Design review of a minibinder against a Rhodobacterales DUF4240 protein

The starting design was an 86-residue minibinder that set three helices against a DUF4240 domain-containing protein from Rhodobacterales. Every statement about binding here rests on computed structures and outcomes, not on experiments.

Target sequence: MEPLADDKFWKSIGLIEGTGWSDAKTDLAPLVYFLSKQTDNTIFSFEEALSRKVHALDTRKHYRRMCGFFPGQADTFLYKRLAVVAQGERVFEAILTSPKRYMRWPTDWLEQLLYTAREAYELKHGTEMPFSATVSVESFENESGWRS

Starting binder sequence: SGNMTRAEVVAKAREFIRLTYAANGDNDEEDISIGVKQMESMIYSPDPALTNIVADSLRATLANPKASPRVKELARELLDFIEANR

Modelled complex:
């Protein structure tokens, strides 16, 4: 599956309402609704694009900046990577190319972004999304990012 | 070990983290400093859950046959300090 083109992907991400203190479901509702009005291929290509961007942040250097010294924080690392994507293209690219630019903030954890394409598909069709991305979002699976 | 100053604890934590990262081929001083600040904060935290995370990591290091003698020595000193100051 070809990932959604970057301009469309980041425009979609721009629909997230980020106040830092509202709940994640409310913040993501505009994105989920927008995706539910798109073609199935657009929903799947959004999921593919999201998974690839989250996977790209799965490196030892990013882990140290996001999670620190202590190993095994797989879920924390995943949810922090999702929060970086939610900040939009400029922040994502800055942190992708330079892990040192990562800064803690109140909403530096956004698990629910992971489910938005699935939720949009289910809203549109009433059935489970029949698509899985070609790369893993799970922590420690980007081999080149953890190579010693 | 149980009577180290905070500066001595930080210096040993720094060496411990530097050697641990070096085993993965890494020597980024900024990453080491982040880890040192995290470990210091947790060692001196009033929350025993945070201090216990450090103690458990040090115990895991002592049990690791691949850890060098110097890394194990630092882990023992830091663990002894934590246990003595609970």
């Amino acid at each position: 599956m070809e990932p959604l083109a970057d301009d469309k992907f980041w425009k979609s991400i721009g629909l997230i309402e980020g106040t830092g203190w509202s709940d994640a479901k409310t913040d993501l509702a505009p994105l989920v609704y927008f995706l539910s009005k798109q073609t199935d291929n657009t929903i799947f290509s959004f999921e593919e694009a999201l998974s690839r961007k989250v996977h790209a942040l799965d490196t030892r250097k990013h882990y140290r900046r996001m999670c620190g010294f202590f190993p095994g924080q797989a879920d924390t690392f995943l949810y922090k990577r999702l929060a970086v994507v939610a900040q939009g293209e400029r922040v994502f690219e800055a942190i992708l190319t330079s892990p040192k630019r990562y800064m803690r903030w109140p909403t530096d954890w956004l698990e629910q972004l992971l489910y938005t394409a699935r939720e949009a598909y289910e809203l549109k069709h009433g059935t489970e999304m029949p698509f899985s991305a070609t790369v893993s979002v799970e922590s420690f699976e980007n081999e080149s990012g953890w190579r010693s | 070990s149980g009577n180290m100053t905070r500066a001595e604890v930080v210096a040993k934590a720094r060496e411990f983290i530097r050697l641990t990262y070096a085993a993965n081929g890494d020597n980024d001083e900024e990453d080491i400093s982040i880890g040192v600040k995290q470990m210091e904060s947790m060692i001196y935290s009033p929350d025993p859950a945070l201090t216990n995370i450090v103690a458990d990591s040090l115990r895991a290091t002592l049990a690791n046959p691949k850890a060098s003698p110097r890394v194990k020595e630092l882990a023992r000193e830091l663990l002894d300090f934590i246990e003595a100051n609970r």

The target presented a loop bearing F69 and F70 beside a basic helix. Binder residues F16, I17, T20, Y21 and M39 surrounded F69, while M39, M42, I53, V54 and S57 met F70. Binder Q38 hydrogen-bonded to the loop's backbone, and D26, E30 and D31 formed salt bridges among target K61, R64 and R65. This design was the first baseline, and every substitution below was in the binder.

The first variant combined E30R, I34W and V54A, and predicted affinity decreased sharply. It could not be placed reliably on the target. E30 and I34 had both contacted target R65, so like-charge repulsion and crowding were plausible causes, while alanine offered target F70 less surface.

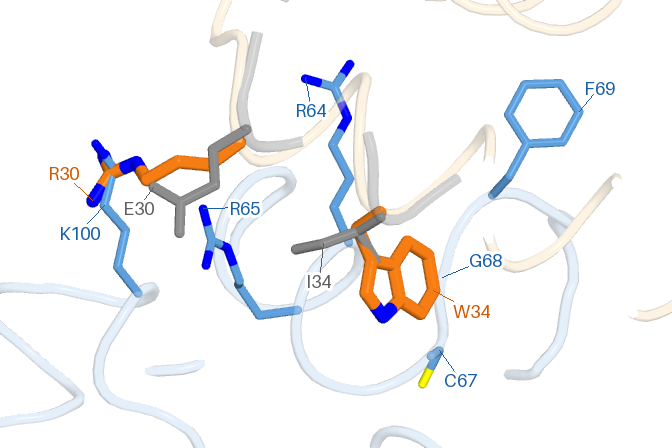
I34W and E30R near target R64, R65 and F69, overlaid on the baseline pose, with old side chains gray, new ones orange and target residues blue. The close-ups each come from a single predicted structure, whose polar contacts are dashed; the text counts only contacts that most of the models share.

F16R, V54A and S57F produced a large decrease in predicted affinity. No dependable binding mode emerged. Arginine brought charge to a nonpolar contact with target F69, and the other two substitutions reshaped the surface facing F70.

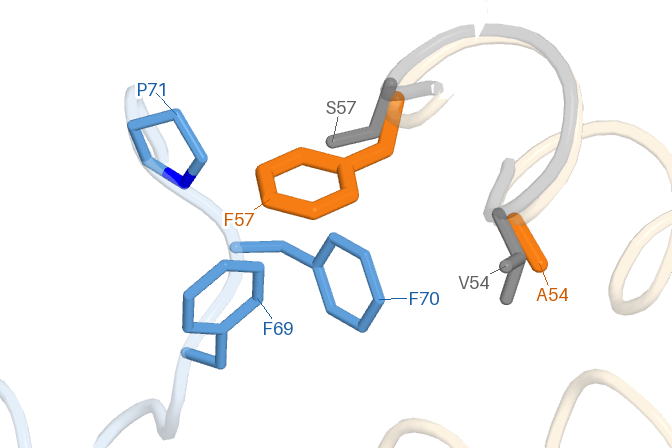
S57F and V54A near target F69, F70 and P71, overlaid on the baseline pose.

With D26E, D28T and E30D, predicted affinity decreased steeply. The binder's position became uncertain. D26 and E30 had paired with target R64 and R65, and both replacements kept the charge, suggesting that reach mattered too. However, D28T also removed an acid at the edge of the basic patch.

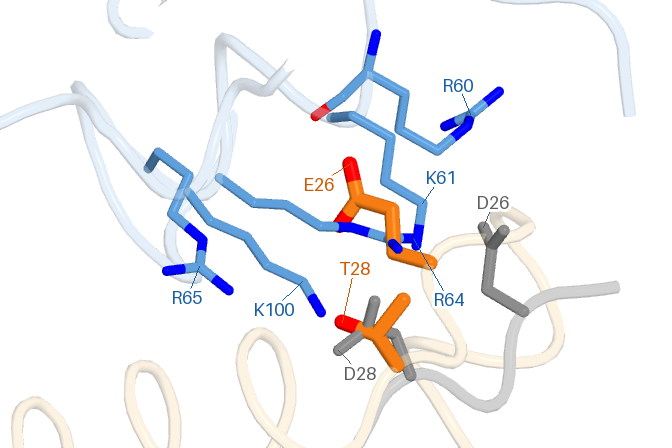
D26E and D28T near target K61, R64, R65 and K100, overlaid on the baseline pose.

Pairing Y21M with N24L greatly decreased predicted affinity. The modelled complex was unreliable. Y21 had rested against target R64 and F69, while N24 only grazed R60 and S148. Leucine may have been a poor neighbour for these polar groups.

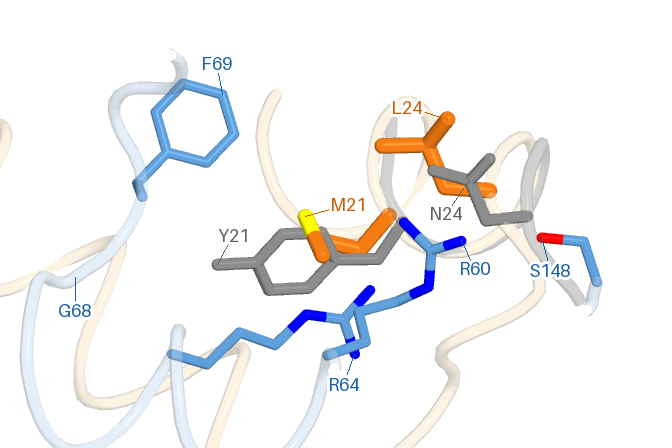
Y21M and N24L near target R60, R64 and F69, overlaid on the baseline pose.

F16Y and S57I also gave a large decrease in predicted affinity. Neither new side chain could be located with confidence. One added a hydroxyl beside target F69 and the other put a branched group beside F70, but the earlier contacts did not reveal which mattered.

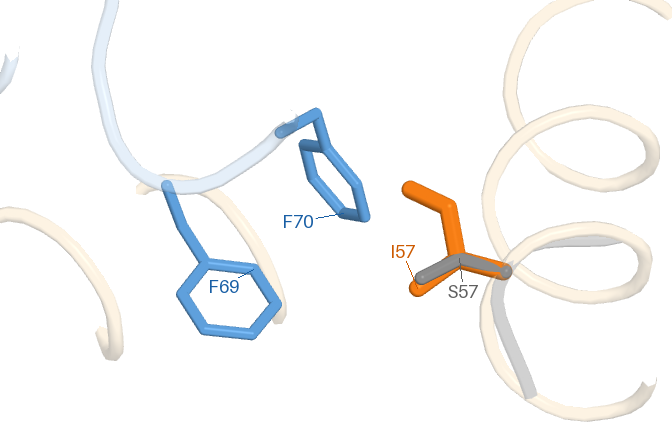
S57I near target F69 and F70, overlaid on the baseline pose.

For D26E, D31E and V54F, predicted affinity decreased heavily. No trustworthy placement remained. The longer acids may have misaligned the salt bridges to target K61, R64 and R65, and phenylalanine may have crowded F70.

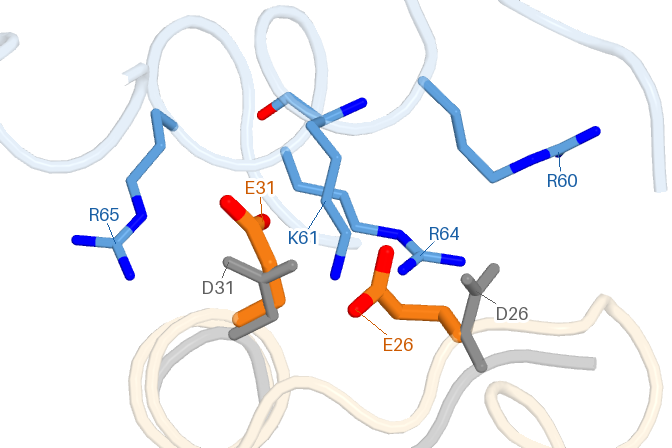
D31E and D26E near target K61, R64 and R65, overlaid on the baseline pose.

Q38E, S57Y and P65K increased predicted affinity, and this variant became the baseline. Serine had touched only target F70, whereas the tyrosine reached F69, F70 and P71, probably covering the nonpolar loop more fully. Q38 had hydrogen-bonded to the target backbone at C67 and F69; E38 did so at F69 and F70 and also bonded to Q73. Binder position 65 made no lasting contact before or after, and M39 lost touch with target F69. No single substitution could be credited.

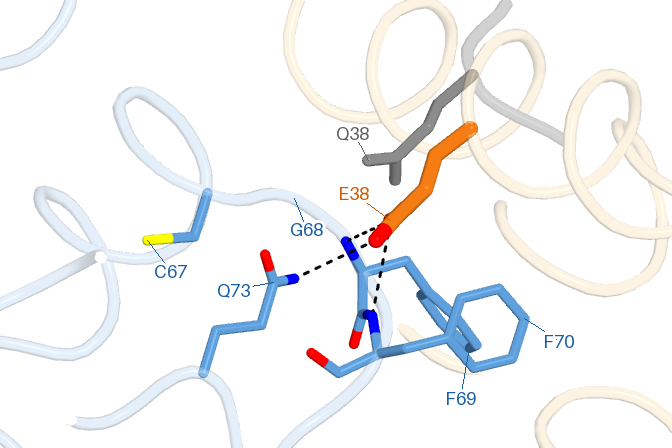
Q38E near target C67, G68, F69, F70 and Q73.

Adding Y21W and D31E to that baseline decreased predicted affinity severely. The binding mode became unclear. Tryptophan may have been too large for the space by target R64 and F69, and glutamate lengthened an acid that had paired with R65.

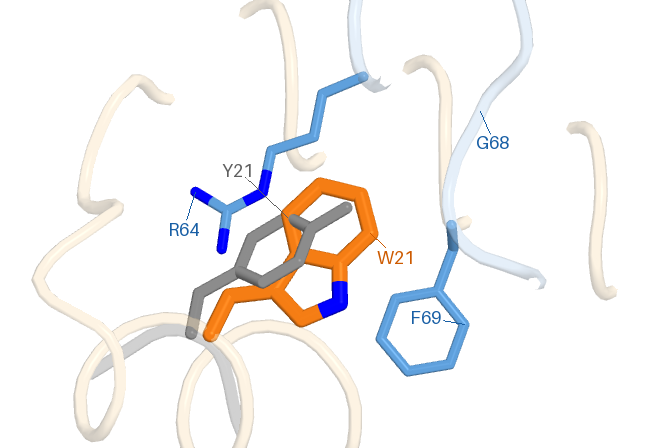
Y21W near target R64, G68 and F69, overlaid on the baseline pose.

With Y21I and I34L, predicted affinity increased, and both were carried forward. I21 kept the contacts with target R64 and F69, and L34 kept the one with R65. The gains lay elsewhere: binder N24 now met R60 and hydrogen-bonded to R64, and D31 gained a salt bridge to R64. Binder F16 left F69, and E38 lost its bonds to Q73 and the F70 backbone. The new shapes may have let the binder settle better around R64.

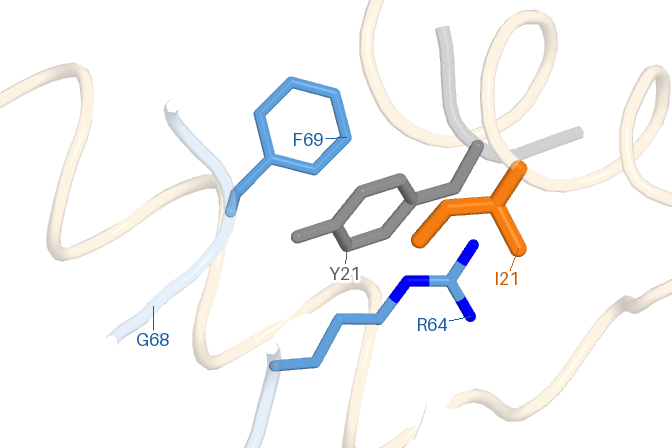
Y21I near target R64, G68 and F69.

I21L, L34I and Y57H led to a large decrease in predicted affinity. The aliphatic residues kept their partners, but histidine touched only target F70, giving up F69 and P71, and binder N24 lost its hydrogen bond to R64. Reduced coverage of the loop was a likely contributor.

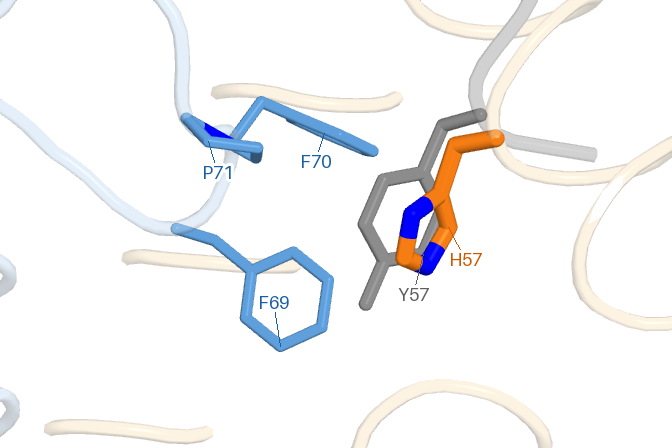
Y57H near target F69, F70 and P71.

When D28L was combined with D31E, predicted affinity decreased sharply. The binder had no well-defined position. In the baseline, D28 formed salt bridges with target R65 and K100, which leucine could not do, and D31 paired with R64 and R65.

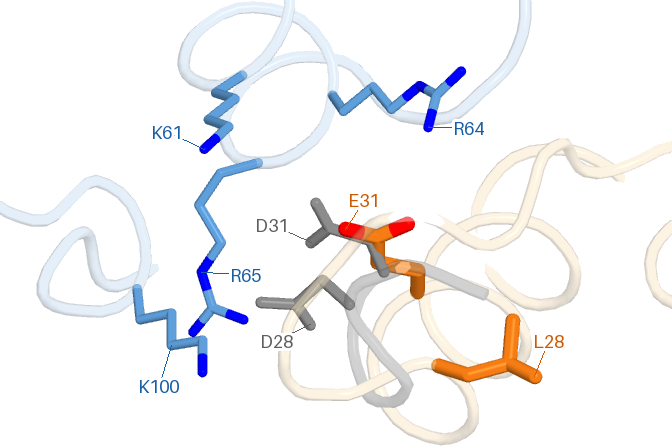
D31E and D28L near target K61, R64, R65 and K100.

I17M, D28E and M39H greatly decreased predicted affinity. The resulting complex was too uncertain to read. I17 and M39 had made nonpolar contacts with target F69 and F70, respectively. A more polar histidine may have suited F70 poorly, though the longer acid at 28 could also have contributed.

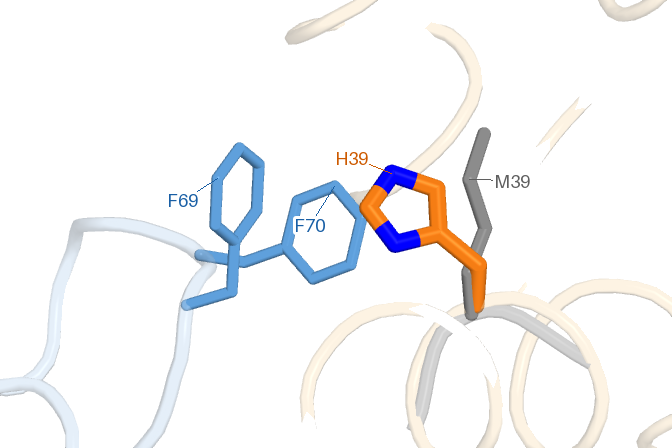
M39H near target F69 and F70, overlaid on the baseline pose.

I21F, N24E and M42K left predicted affinity essentially unchanged, and the baseline stayed. F21 still touched target R64 and F69, and K42 still touched F70. E24 formed salt bridges with R60 and R64, but binder D28 lost its bridge to R65 and D31 lost R64. The new ion pairs appeared to replace old ones without adding to them.

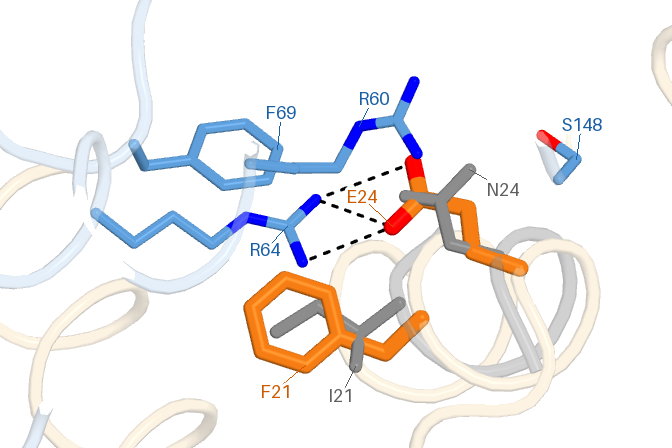
N24E and I21F near target R60, R64, F69 and S148.

I17V with D31L caused a steep decrease in predicted affinity. No reliable arrangement was found. Valine shortened a side chain touching target F69, and leucine removed the charge that had engaged R64 and R65.

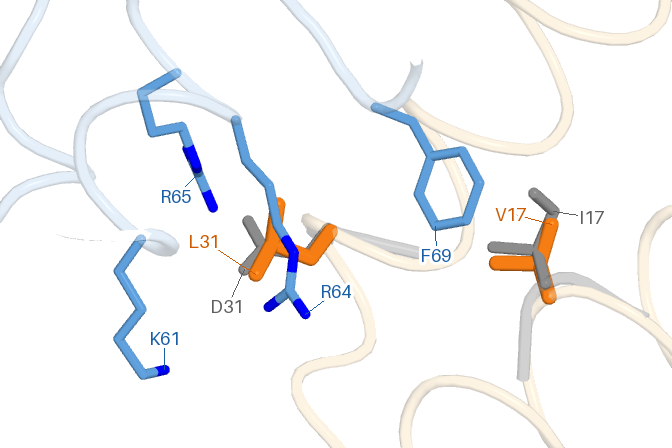
D31L and I17V near target K61, R64, R65 and F69, overlaid on the baseline pose.

After D28S and Y57W, predicted affinity decreased by a wide margin. The interface was no longer well defined. Serine gave up the salt bridges to target R65 and K100, and tryptophan may not have fitted where tyrosine met F69, F70 and P71.

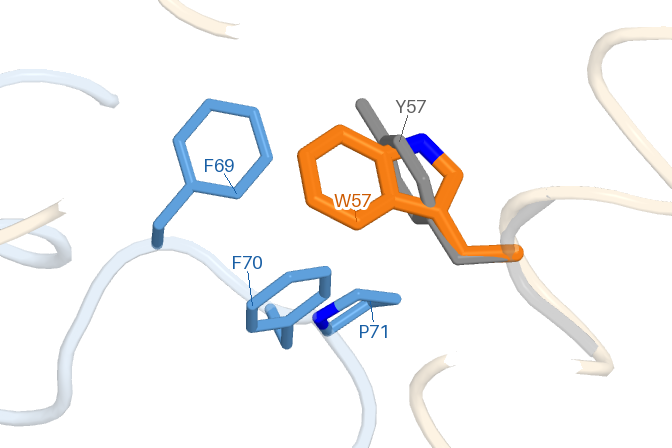
Y57W near target F69, F70 and P71, overlaid on the baseline pose.

The combination of I21F, E30H and E38R decreased predicted affinity drastically. Its placement was doubtful. F21 had been tolerated earlier, which pointed to the lost acids. Histidine gave up the salt bridge to target R65, and arginine could not accept a backbone hydrogen bond from F69 as glutamate could.

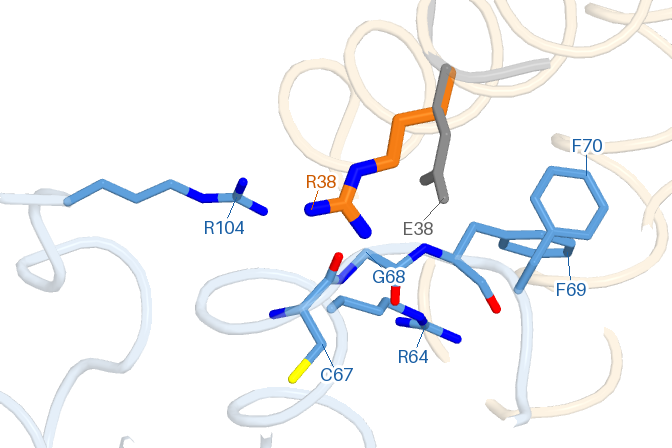
E38R near target R64, G68, F69 and F70, overlaid on the baseline pose.

For T20F and N24Q, the decrease in predicted affinity was large. The pair yielded no credible complex. T20 had lain against target F69, where a bulky ring may have clashed, while glutamine preserved the amide that had bonded to R64.

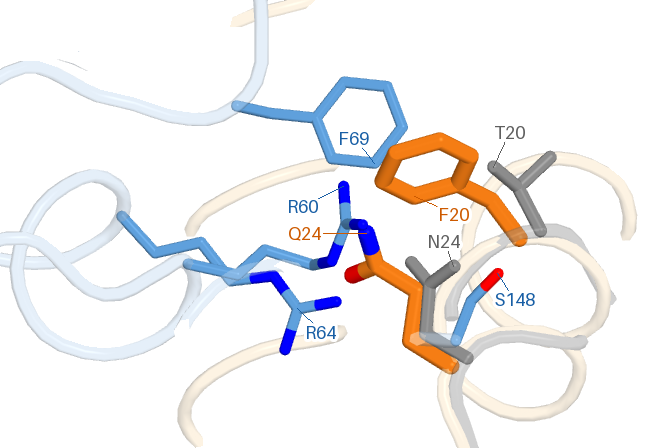
T20F and N24Q near target R60, R64 and F69, overlaid on the baseline pose.

N24L, D31N and Y57L together decreased predicted affinity strongly. The binder's orientation was unresolved. These substitutions removed a hydrogen-bonding partner for target R64, the charge facing R64 and R65, and the ring covering the loop, so the cause could not be separated.

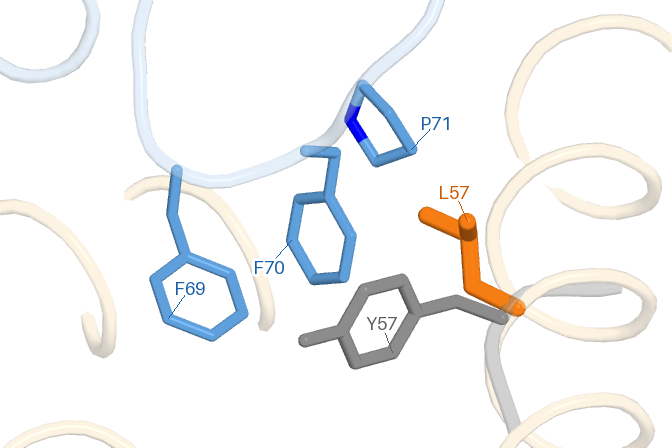
Y57L near target F69, F70 and P71, overlaid on the baseline pose.

N24Q with M42K increased predicted affinity, and both were kept. Q24 retained the contact with target R60 and the hydrogen bond to R64 but no longer touched S148. K42 lay against F70 as methionine had, presumably through its aliphatic stem, and binder E38 lost its nonpolar contact with F69. The contacts did not explain the gain. The result did suggest that T20F had driven the earlier decrease with N24Q.

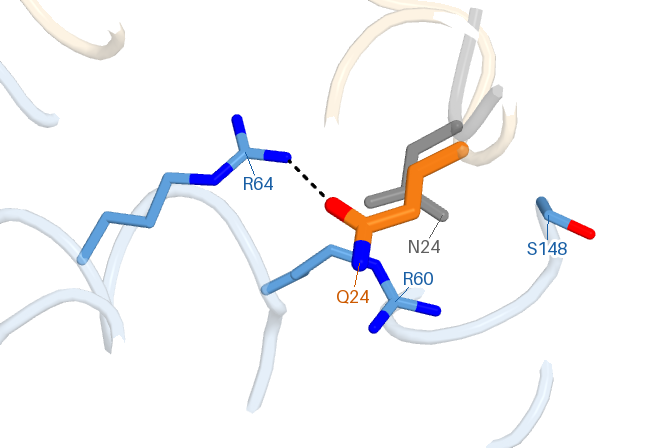
N24Q near target R60, R64 and S148.

That variant was the best overall, with a confidently modelled interface and a large increase in predicted affinity over the start. It carried Y21I, N24Q, I34L, Q38E, M42K, S57Y and P65K.

Final binder sequence: SGNMTRAEVVAKAREFIRLTIAAQGDNDEEDISLGVKEMESKIYSPDPALTNIVADYLRATLANKKASPRVKELARELLDFIEANR

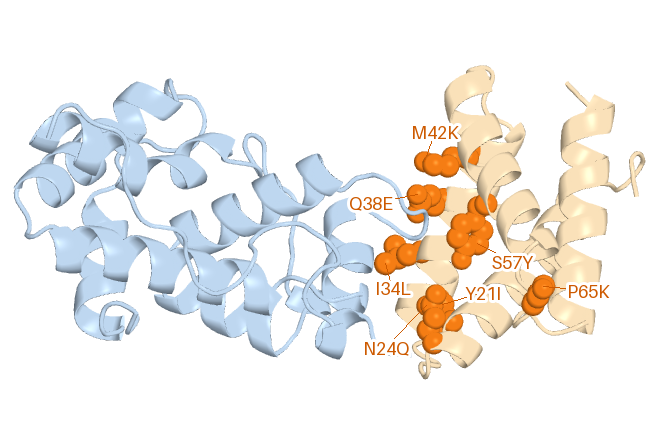
The final complex, with the target pale blue, the binder pale orange and side chains that differ from the start as orange spheres.

The predictions favored a close, largely nonpolar fit around the target's loop. Binder I17, a small T20 and I21 met F69, while M39, I53, V54 and K42 met F70. Tyrosine at 57 spanned F69, F70 and P71, and glutamate at 38 hydrogen-bonded to the loop's backbone. Against the target's basic patch of R60, R64, R65 and K100, they favored acids at binder positions 26, 28, 30 and 31, a polar side chain such as glutamine at 24, and leucine at 34.

They disfavored removing those acids or changing their length, most consistently at 31, where every variant with glutamate, leucine or asparagine had much lower predicted affinity. Arginine at 16, 30 or 38, a bulky ring at 20, tryptophan at 21 or 34, and replacements for Y57 also appeared only in poorly scoring variants. Because substitutions always came in groups, these preferences were inferences from combinations.